# A nanobody against a nitrile hydratase accessory protein

In the middle of a largely greasy helical surface sits one acidic residue, a glutamate, which a binder must satisfy while covering the oily side chains around it. The surface belongs to a nitrile hydratase accessory protein from a gammaproteobacterium, and the binder is a nanobody, a single antibody domain that makes contact mainly through three loops, CDR1, CDR2 and CDR3. Every structure and every verdict on binding here is computed, not measured.

Target: MVSTNTSISKFFRNGKEPVFAAPWEAHAFALTVKLYEQGLFSWVEWSNSLGEAIATNAEAPYYESWLEALESLVLEKGVIEAQELMLGIASLKSNH

Starting binder: QVQLVESGGGLVQAGGSLRLSCTASGRTSGLFLTAWFRQAPGKEREFLATVFGLSGSTYYMDSVKGRFTISRDKGKNTVYLQMDSLKPEDTAVYYCTALDLGPDITEYWGQGTQVTVSS

Computed backbone of the complex, before any changes:
């Protein structure tokens, strides 16, 4: 499980505590926060991406729109750089 | 949790084609992305292409763009790498990877499949 700072978590949720229905939502949120902390994108870039994803399908569950926004932003900012940063976050489980 | 198995490698003449498969087994819901890498003897591992789990959007490195196509079959938990116009420089072990957002954020790697392109 990837943990996040409570203050930064509230920042991404406009001052609200995040609420997760499943572990993958928490992990998608945590990944996004960590990539932001590492400088992959700015707050404005994130806010715009999320807003566009929500507007594209207003009936989608919130964290599906969140994940769509993250995918779009990673693609826009650079998949190679994002993958390197994500490796620093993820637990490596390979068949050695 | 997740195991990745590559298949479809082999020996092929320059100019030929191969299709690699990467089949995920175990719990596969929540894969954020799947990617292909390769490593030639004595060289560093090289990223080739990615497909995103939700949107299906793809990204390619310039070295393979236009020759390689990554695609997926959600029903079979399989990602493909179609390799056309192969060159001897494409000779390498090809690895499938996936980033899983399941119980933990985890990167999985397959054991690799050898592709050899002869002149």
């Amino acid at each position: 499980m990837v943990s996040t700072n409570t203050s930064i978590s509230k920042f991404f949720r406009n001052g609200k505590e995040p609420v997760f229905a499943a572990p993958w939502e928490a992990h998608a949120f945590a990944l996004t926060v960590k990539l932001y902390e590492q400088g992959l994108f700015s707050w404005v870039e994130w806010s715009n991406s999320l807003g566009e994803a929500i507007a594209t399908n207003a009936e989608a569950p919130y964290y599906e729109s969140w994940l769509e926004a993250l995918e779009s932003l990673v693609l826009e900012k650079g998949v190679i750089e994002a993958q390197e940063l994500m490796l620093g976050i993820a637990s490596l489980k390979s068949n050695h | 949790q997740v195991q990745l198995v590559e298949s479809g490698g082999g020996l092929v003449q320059a100019g030929g084609s191969l299709r690699l498969s990467c089949t995920a087994s175990g719990r596969t819901s929540g894969l954020f992305l799947t990617a292909w890498f390769r490593q030639a003897p004595g060289k560093e591992r090289e990223f080739l292409a990615t497909v995103f789990g939700l949107s299906g959007s793809t990204y390619y490195m310039d070295s393979v763009k236009g020759r390689f196509t990554i695609s997926r079959d959600k029903g079979k938990n399989t990602v493909y790498l179609q390799m056309d116009s192969l060159k001897p420089e494409d000779t390498a072990v090809y690895y499938c990877t996936a980033l899983d957002l399941g119980p933990d954020i985890t990167e999985y790697w397959g054991q690799g499949t050898q592709v050899t392109v002869s002149s």

Numbering runs sequentially along each chain. The glutamate is the target's Glu71. In the starting model, the binder's Phe32 and Phe52 pack against it, and Leu54 and Ser55 hydrogen-bond to it. Around it lie the target's Leu67, Leu70, Leu75 and Met86. Further along, CDR3 runs beside the target's strand at Ser91 to Lys93. Each variant below is compared with the best design so far, which at first is the starting binder.

1. The first substitution is E107Y, in CDR3. The binder's Glu107 packs on the target's Leu87, and its backbone pairs with Ser91 and Lys93. Carrying E107Y, the binder is probably a far stronger one than the best design so far, and the substitution is carried forward. Tyr107 keeps the backbone pairing and now packs on the target's Met86, Leu87, Ala90 and Leu92. An aromatic ring probably suits this greasy patch better than a charged side chain.

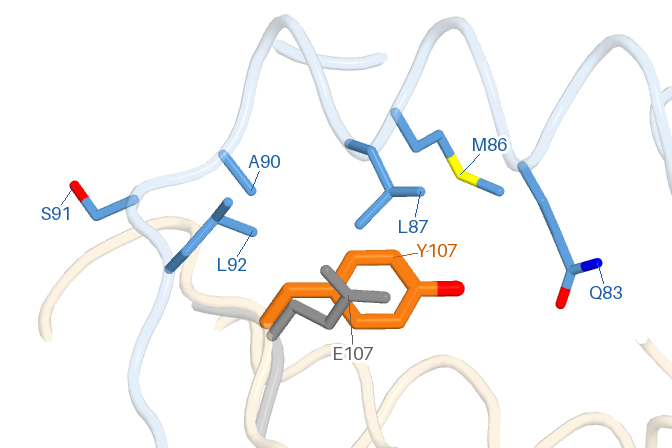
E107Y in close-up, with the old side chain gray, the new one orange and target residues including Met86, Leu87 and Leu92 blue. These views use one predicted model apiece and draw its polar contacts as dashes; some don't hold up in repeat predictions, and the text doesn't count them.

2. The next variant combines L33Q in CDR1 with T50E and Y59W in CDR2. The binder's Leu33 lightly touches the target's Gln83 and Met86, Thr50 grazes Val79 and Gln83, and Tyr59 packs on Leu75 and Val79. When the three substitutions go into the binder, predicted affinity for the target falls sharply, so none is kept. Gln33 finds no steady contact, Glu50 only grazes Val79, and Trp59 keeps both of tyrosine's contacts. Polar and charged groups beside greasy residues are a likely cost, though the three effects cannot be separated.

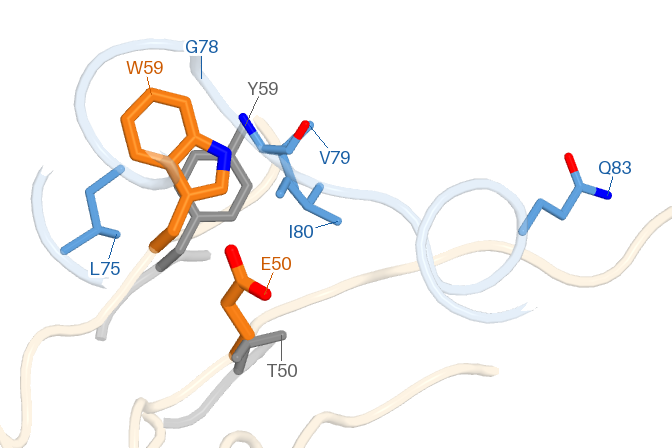
Y59W and T50E in close-up, near the target's Leu75, Val79, Ile80 and Gln83.

3. L54F enlarges a CDR2 side chain. The binder's Leu54 packs on the target's Leu67 and Glu68, while its backbone hydrogen-bonds to Glu71. Following L54F, this binder is predicted to bind the target more weakly, and leucine stays. Phe54 keeps those contacts and adds Glu64, while Ile105, elsewhere in the binder, loses its packing on the target's Ala90. These contacts do not clearly explain the result.

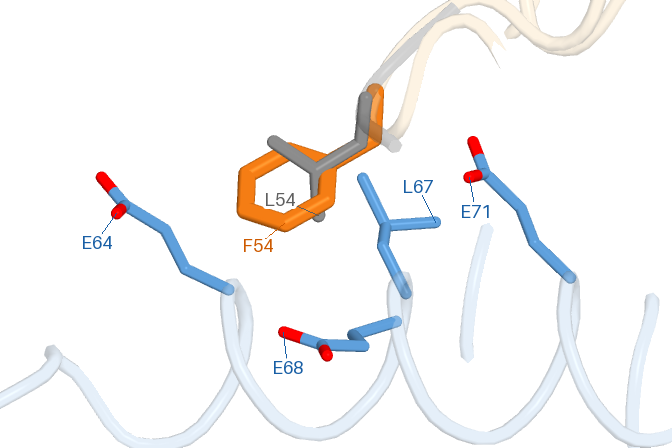
L54F in close-up, with the target's Glu64, Leu67, Glu68 and Glu71.

4. Here L33Y in CDR1 joins L99Y and G102S in CDR3. The binder's Leu33 only brushes the target's Gln83 and Met86, Leu99 packs on Met86, and Gly102 makes a backbone hydrogen bond to His27. Affinity for the target following these substitutions, with the best design so far as reference, is predicted to increase, and all three are carried forward. Tyr33 packs firmly on Gln83 and Met86. Tyr99 packs on Met86 and Ala90, and its side chain hydrogen-bonds to the backbone of Met86. Ser102 gives up the bond to His27 and packs on Trp24. Tyrosine, both aromatic and polar, plausibly suits this mixed surface, but no single substitution can claim the gain.

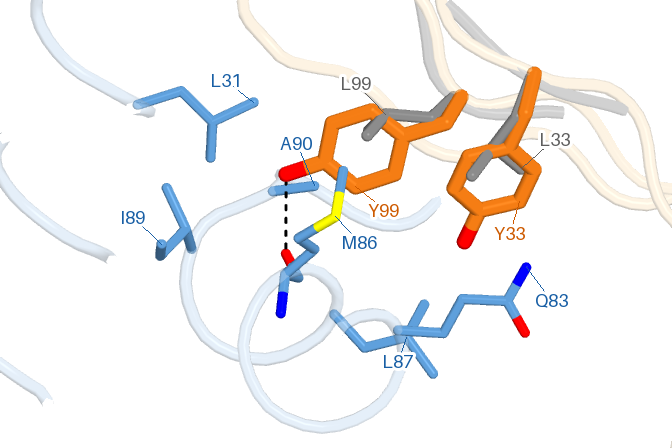
L99Y and L33Y in close-up, around the target's Gln83, Met86 and Ala90.

5. Three CDR3 residues are trimmed together: Y99A, P103A and Y107S. The binder's Tyr99 holds the target's Met86 and Ala90, Pro103 makes a backbone hydrogen bond to His27, and Tyr107 packs on Leu87 and Leu92 while pairing with the strand. The Y99A, P103A, Y107S variant will, by prediction, lose much of its affinity for the target, and the best design so far is unchanged. The model no longer places the binder reliably, so there are no new contacts to read. Losing two aromatic rings from a greasy patch is a likely contributor.

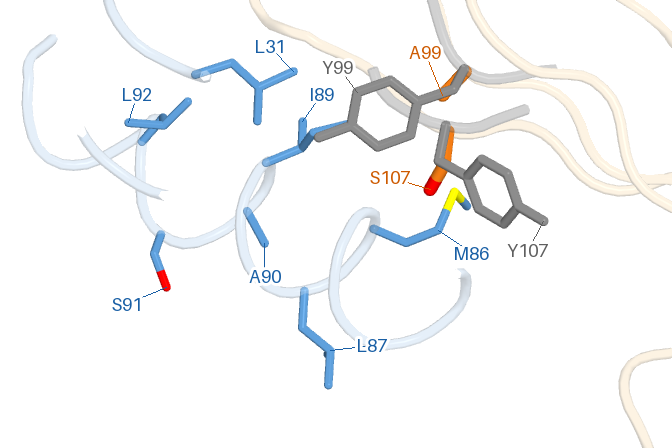
Y107S and Y99A in close-up, with the target's Met86, Leu87, Ala90 and Leu92.

6. This variant carries Y59A in CDR2 with Y107L and Y108A in CDR3. The binder's Tyr59 packs on the target's Val79, Tyr107 on Leu87 and Leu92 with backbone pairing to Ser91 and Lys93, and Tyr108 on Lys93. Carrying these substitutions, the binder is probably a far weaker one than the best design so far, and they are dropped. Ala59 merely grazes Leu75 and Val79, Leu107 retains only Leu87, and Ala108 has no steady contact. Three aromatic side chains are lost at once, which probably strips away much of the packing, but their shares are unknown.

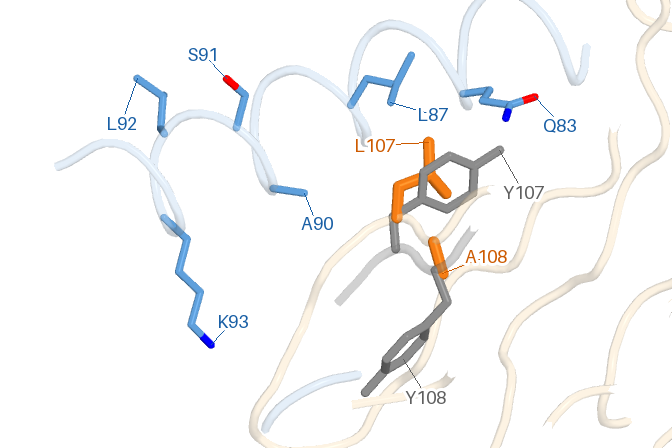
Y107L and Y108A in close-up, along the target's Leu87, Ser91, Leu92 and Lys93.

7. S55Y in CDR2 is combined with L101N and Y107T in CDR3. The binder's Ser55 hydrogen-bonds to the target's Glu71 through both backbone and side chain. Leu101 packs on Trp24 and Ala28 and makes a backbone bond to His27, and Tyr107 covers Leu87 and Leu92. When these substitutions are put into the binder, predicted affinity for the target drops steeply, and the best design so far stands. No dependable arrangement of the complex emerges. Replacing greasy Leu101 with polar asparagine may contribute, but so may either of the other changes.

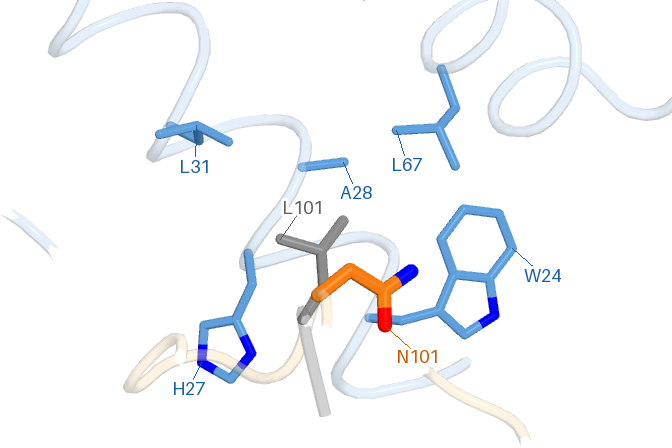
L101N in close-up, laid onto the earlier design's pose near the target's Trp24, His27, Ala28 and Leu67.

8. L54I and S57R in CDR2 come with P103S in CDR3. The binder's Leu54 packs on the target's Glu64, Leu67 and Glu68 and makes its backbone bond to Glu71. Ser57 grazes Leu75, and Pro103 makes a backbone bond to His27. Following these substitutions, this binder is predicted to bind the target more strongly, and all three are carried forward. Ile54 keeps its contacts and also packs on Glu71. Arg57 forms a salt bridge with Glu71, hydrogen-bonds to Ser72 and the backbone of Glu68, and packs on Ser72 and Leu75. Ser103 only grazes His27. The attraction between arginine and glutamate is a plausible source of the gain, though the variant does not isolate it.

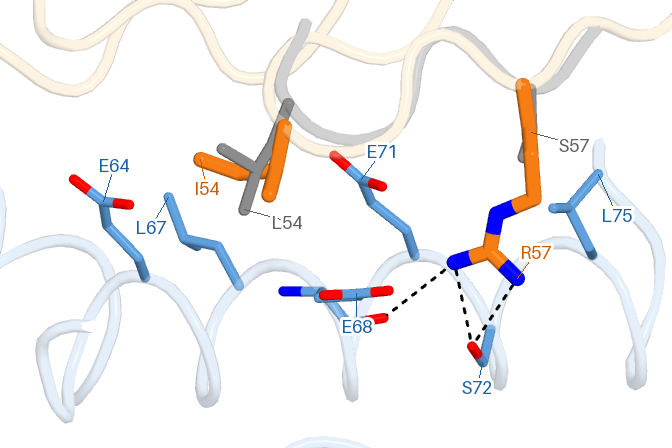
L54I and S57R in close-up, with the target's Glu64, Glu68, Glu71 and Ser72.

9. S55H stands alone. The binder's Ser55 makes a backbone and a side-chain hydrogen bond to the target's Glu71. Affinity for the target following S55H, with the best design so far as reference, is predicted to decrease greatly, and serine is retained. The model gives no trustworthy position for His55. Its larger side chain probably cannot replace serine's small hydroxyl here.

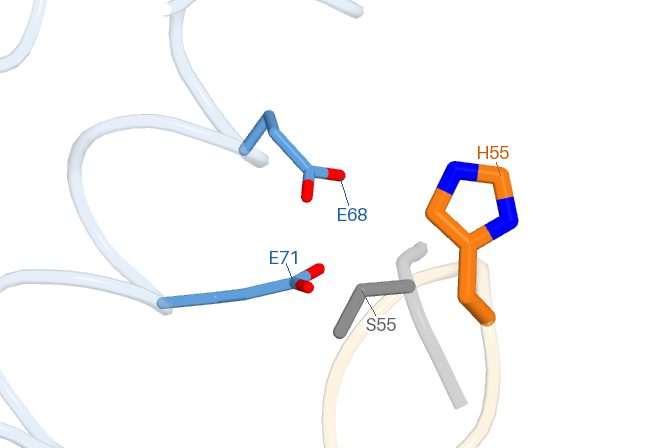
S55H in close-up, beside the target's Glu68 and Glu71.

10. I54T makes a CDR2 side chain more polar. The binder's Ile54 packs on the target's Glu64, Leu67, Glu68 and Glu71, with a backbone hydrogen bond to Glu71. The I54T variant will, by prediction, keep roughly the affinity of the best design so far, and isoleucine remains. Thr54 packs only on Glu68, but keeps the backbone bond and adds a side-chain hydrogen bond to Glu71. That bond may offset the lost packing.

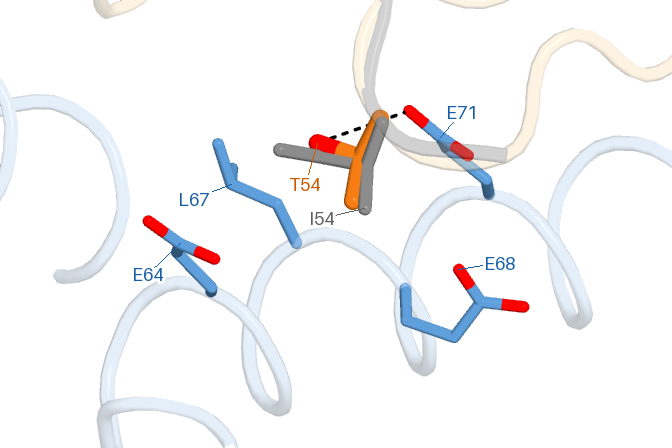
I54T in close-up, with the target's Glu64, Leu67, Glu68 and Glu71.

11. F32D in CDR1, Y59W in CDR2 and Y99H in CDR3 arrive together. The binder's Phe32 packs on the target's Leu67, Leu70, Glu71 and Met86, and Tyr59 packs on Val79. Tyr99 packs on Leu31, Met86 and Ala90 and hydrogen-bonds to the backbone of Met86. Carrying these substitutions, the binder is probably a much weaker one than the best design so far, and none is adopted. The predicted complex loses its definition. Asp32 would put a negative charge among greasy residues and near Glu71, a likely penalty, but the other two changes may matter as well.

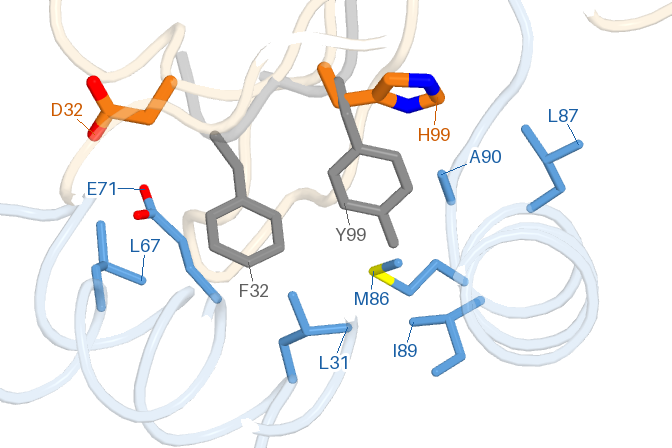
Y99H and F32D in close-up, laid onto the earlier design's pose with the target's Leu67, Glu71 and Met86.

12. Y33S in CDR1 is joined by S55A and T58S in CDR2. The binder's Tyr33 packs on the target's Gln83 and Met86, Ser55 makes its two hydrogen bonds to Glu71, and Thr58 grazes Leu75. When these substitutions enter the binder, predicted affinity for the target falls heavily, leaving the best design so far in place. Again the modelled pose cannot be trusted. Alanine has no hydroxyl with which to bond Glu71, and Ser33 has no ring, so either loss may contribute.

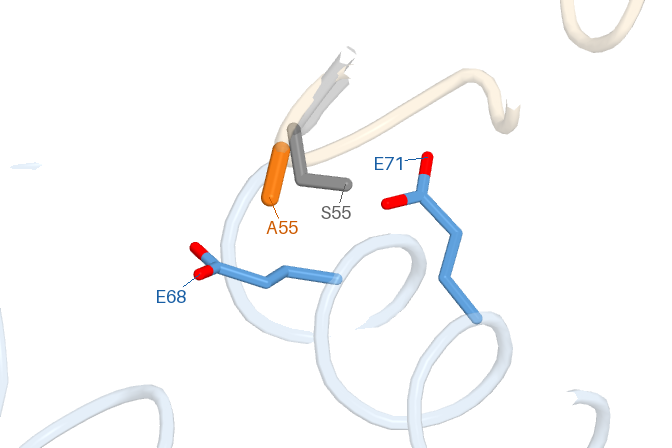
S55A in close-up, laid onto the earlier design's pose beside the target's Glu68 and Glu71.

13. F52N changes one CDR2 residue. The binder's Phe52 packs on the target's Glu71, Val74 and Leu75. Following F52N, this binder is predicted to bind the target far more weakly, and phenylalanine stays. No reliable contacts can be assigned to Asn52. A small polar side chain probably covers Val74 and Leu75 poorly.

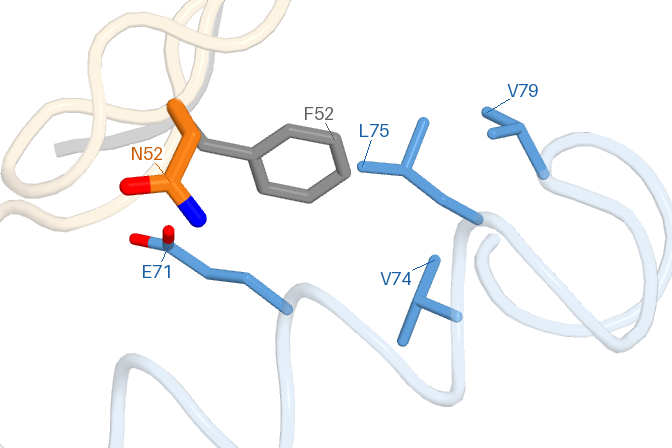
F52N in close-up, laid onto the earlier design's pose with the target's Glu71, Val74 and Leu75.

14. Three neighbors in CDR3 change: S102G, S103D and D104S. All make light contacts: the binder's Ser102 with the target's Pro23, Trp24 and His27, Ser103 with His27, and Asp104 with His27 and Ser91. Affinity for the target following these substitutions, with the best design so far as reference, is predicted to be about maintained, and they are not carried forward. Gly102 makes a backbone hydrogen bond to His27, while Asp103 and Ser104 just graze it. With such light contacts at the outset, there is probably little to lose.

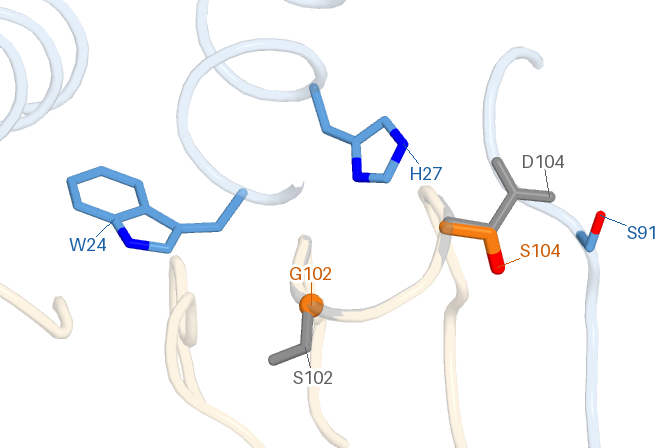
S102G and D104S in close-up, near the target's Trp24, His27 and Ser91.

15. Y59V in CDR2 is paired with S102W and Y108D in CDR3. The binder's Tyr59 packs on the target's Val79, Ser102 lightly touches Pro23, Trp24 and His27, and Tyr108 packs on Lys93. The Y59V, S102W, Y108D variant will, by prediction, lose affinity for the target, and the best design so far is kept. Val59 packs on Val79 and Ala82, Trp102 on Trp24 and Glu64, and Asp108 only grazes Lys93. The whole pose shifts, and Phe32 loses Leu67 and Leu70. That lost greasy packing may outweigh the new contacts.

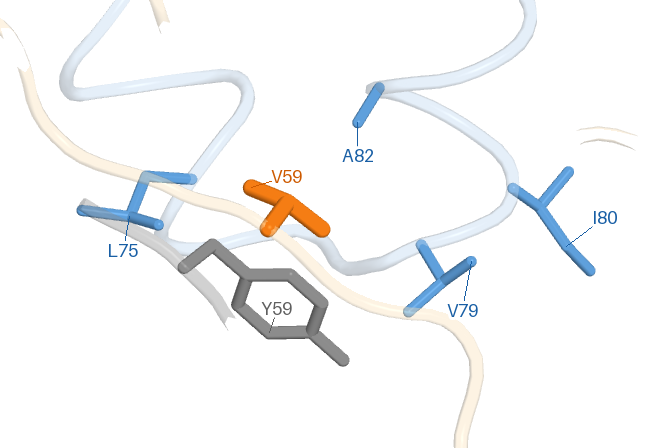
Y59V in close-up, with the target's Leu75, Val79, Ile80 and Ala82.

16. S102L tests one CDR3 position alone. The binder's Ser102 lightly touches the target's Pro23, Trp24 and His27. Carrying S102L, the binder is probably far weaker than the best design so far, and serine remains. The model finds no convincing pose. Leucine's extra bulk may be poorly accommodated, although the contacts cannot confirm it.

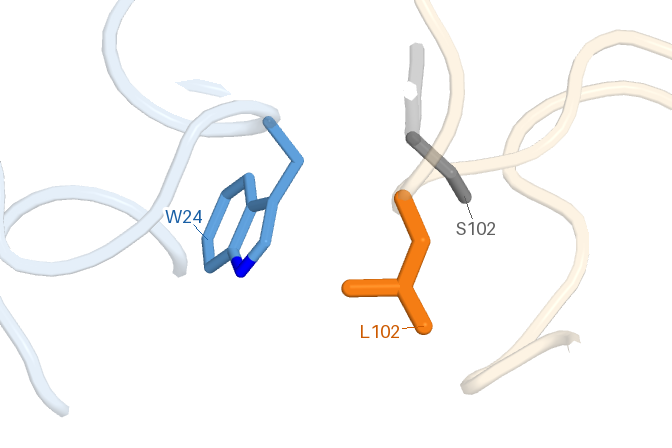
S102L in close-up, laid onto the earlier design's pose beside the target's Trp24.

17. G30S in CDR1 accompanies S102G and D104S in CDR3. The binder's Gly30 grazes the target's Trp24, Ser102 lightly touches Pro23, Trp24 and His27, and Asp104 grazes His27 and Ser91. When these substitutions are put into the binder, predicted affinity for the target roughly holds, and the best design so far stays as it is. Ser30 now packs on Trp24, Gly102 makes a backbone bond to His27, and Ser104 grazes His27. These small changes at lightly touched positions probably alter little overall.

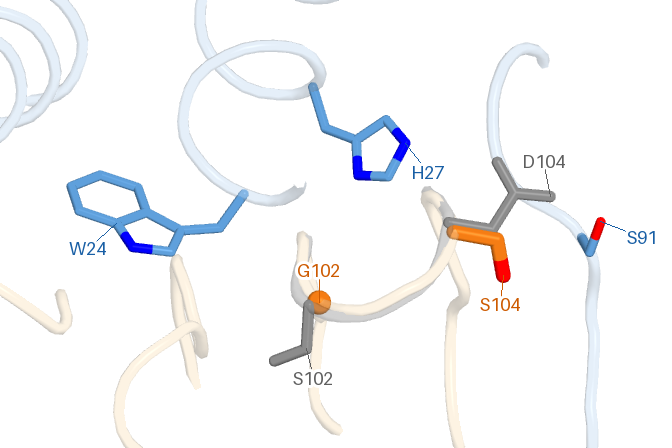
S102G and D104S in close-up, alongside the target's Trp24, His27 and Ser91.

18. Y107G removes a whole side chain from CDR3. The binder's Tyr107 packs on the target's Leu87 and Leu92, and its backbone pairs with Ser91 and Lys93. Following Y107G, this binder is predicted to bind the target much more weakly, and tyrosine is retained. Gly107 keeps only the backbone bond to Lys93. Without a side chain it cannot cover the leucines, which probably accounts for part of the loss.

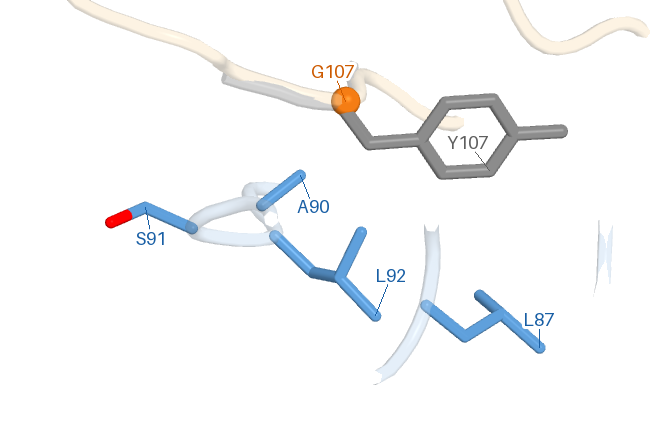
Y107G in close-up, with the target's Leu87, Ala90, Ser91 and Leu92.

The overall best is therefore the variant from paragraph 8, which carries L33Y, L54I, S57R, L99Y, G102S, P103S and E107Y. It is predicted to bind far more strongly than the starting binder.

Final binder: QVQLVESGGGLVQAGGSLRLSCTASGRTSGLFYTAWFRQAPGKEREFLATVFGISGRTYYMDSVKGRFTISRDKGKNTVYLQMDSLKPEDTAVYYCTAYDLSSDITYYWGQGTQVTVSS

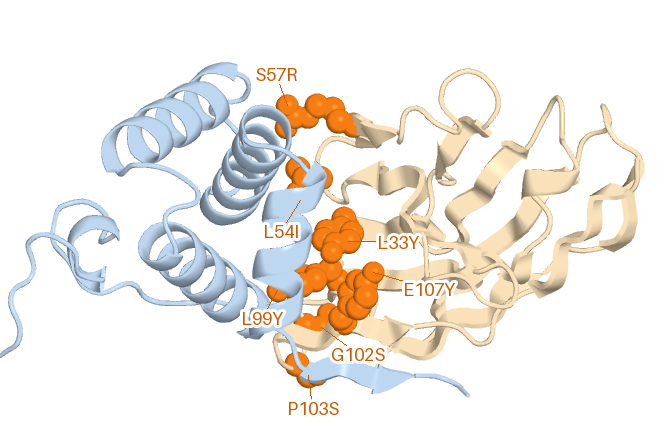
The whole final complex, with the target pale blue, the binder pale orange and the side chains that differ from the start shown as orange spheres.

## What this target wants from a binder

The predictions favor a greasy, largely aromatic face with a few well-placed polar groups. The clearest position is 107, where tyrosine alone brings a large gain and glycine alone a large loss; serine, threonine and leucine also fare badly there, though always in company. Phe52 should stay aromatic, since asparagine alone is costly. Phe32, Tyr33, Tyr99 and Leu101 look worth keeping for their packing, but the evidence comes from combined substitutions.

Around the target's Glu71, the predictions favor serine at 55: histidine alone is costly, and tyrosine and alanine fail in combinations. Arginine at 57 suits the glutamate's charge, although its benefit was never isolated. Position 54 accepts isoleucine or threonine, while phenylalanine is worse than leucine.

Position 102 is best kept small. Serine and glycine seem interchangeable in the combinations tried, whereas leucine alone is very damaging. Positions 103 and 104 appear tolerant of small or polar residues, though alanine at 103 occurs in one failed combination. Above all, the predictions advise against placing acidic or small polar side chains where the binder must cover the target's greasy helices.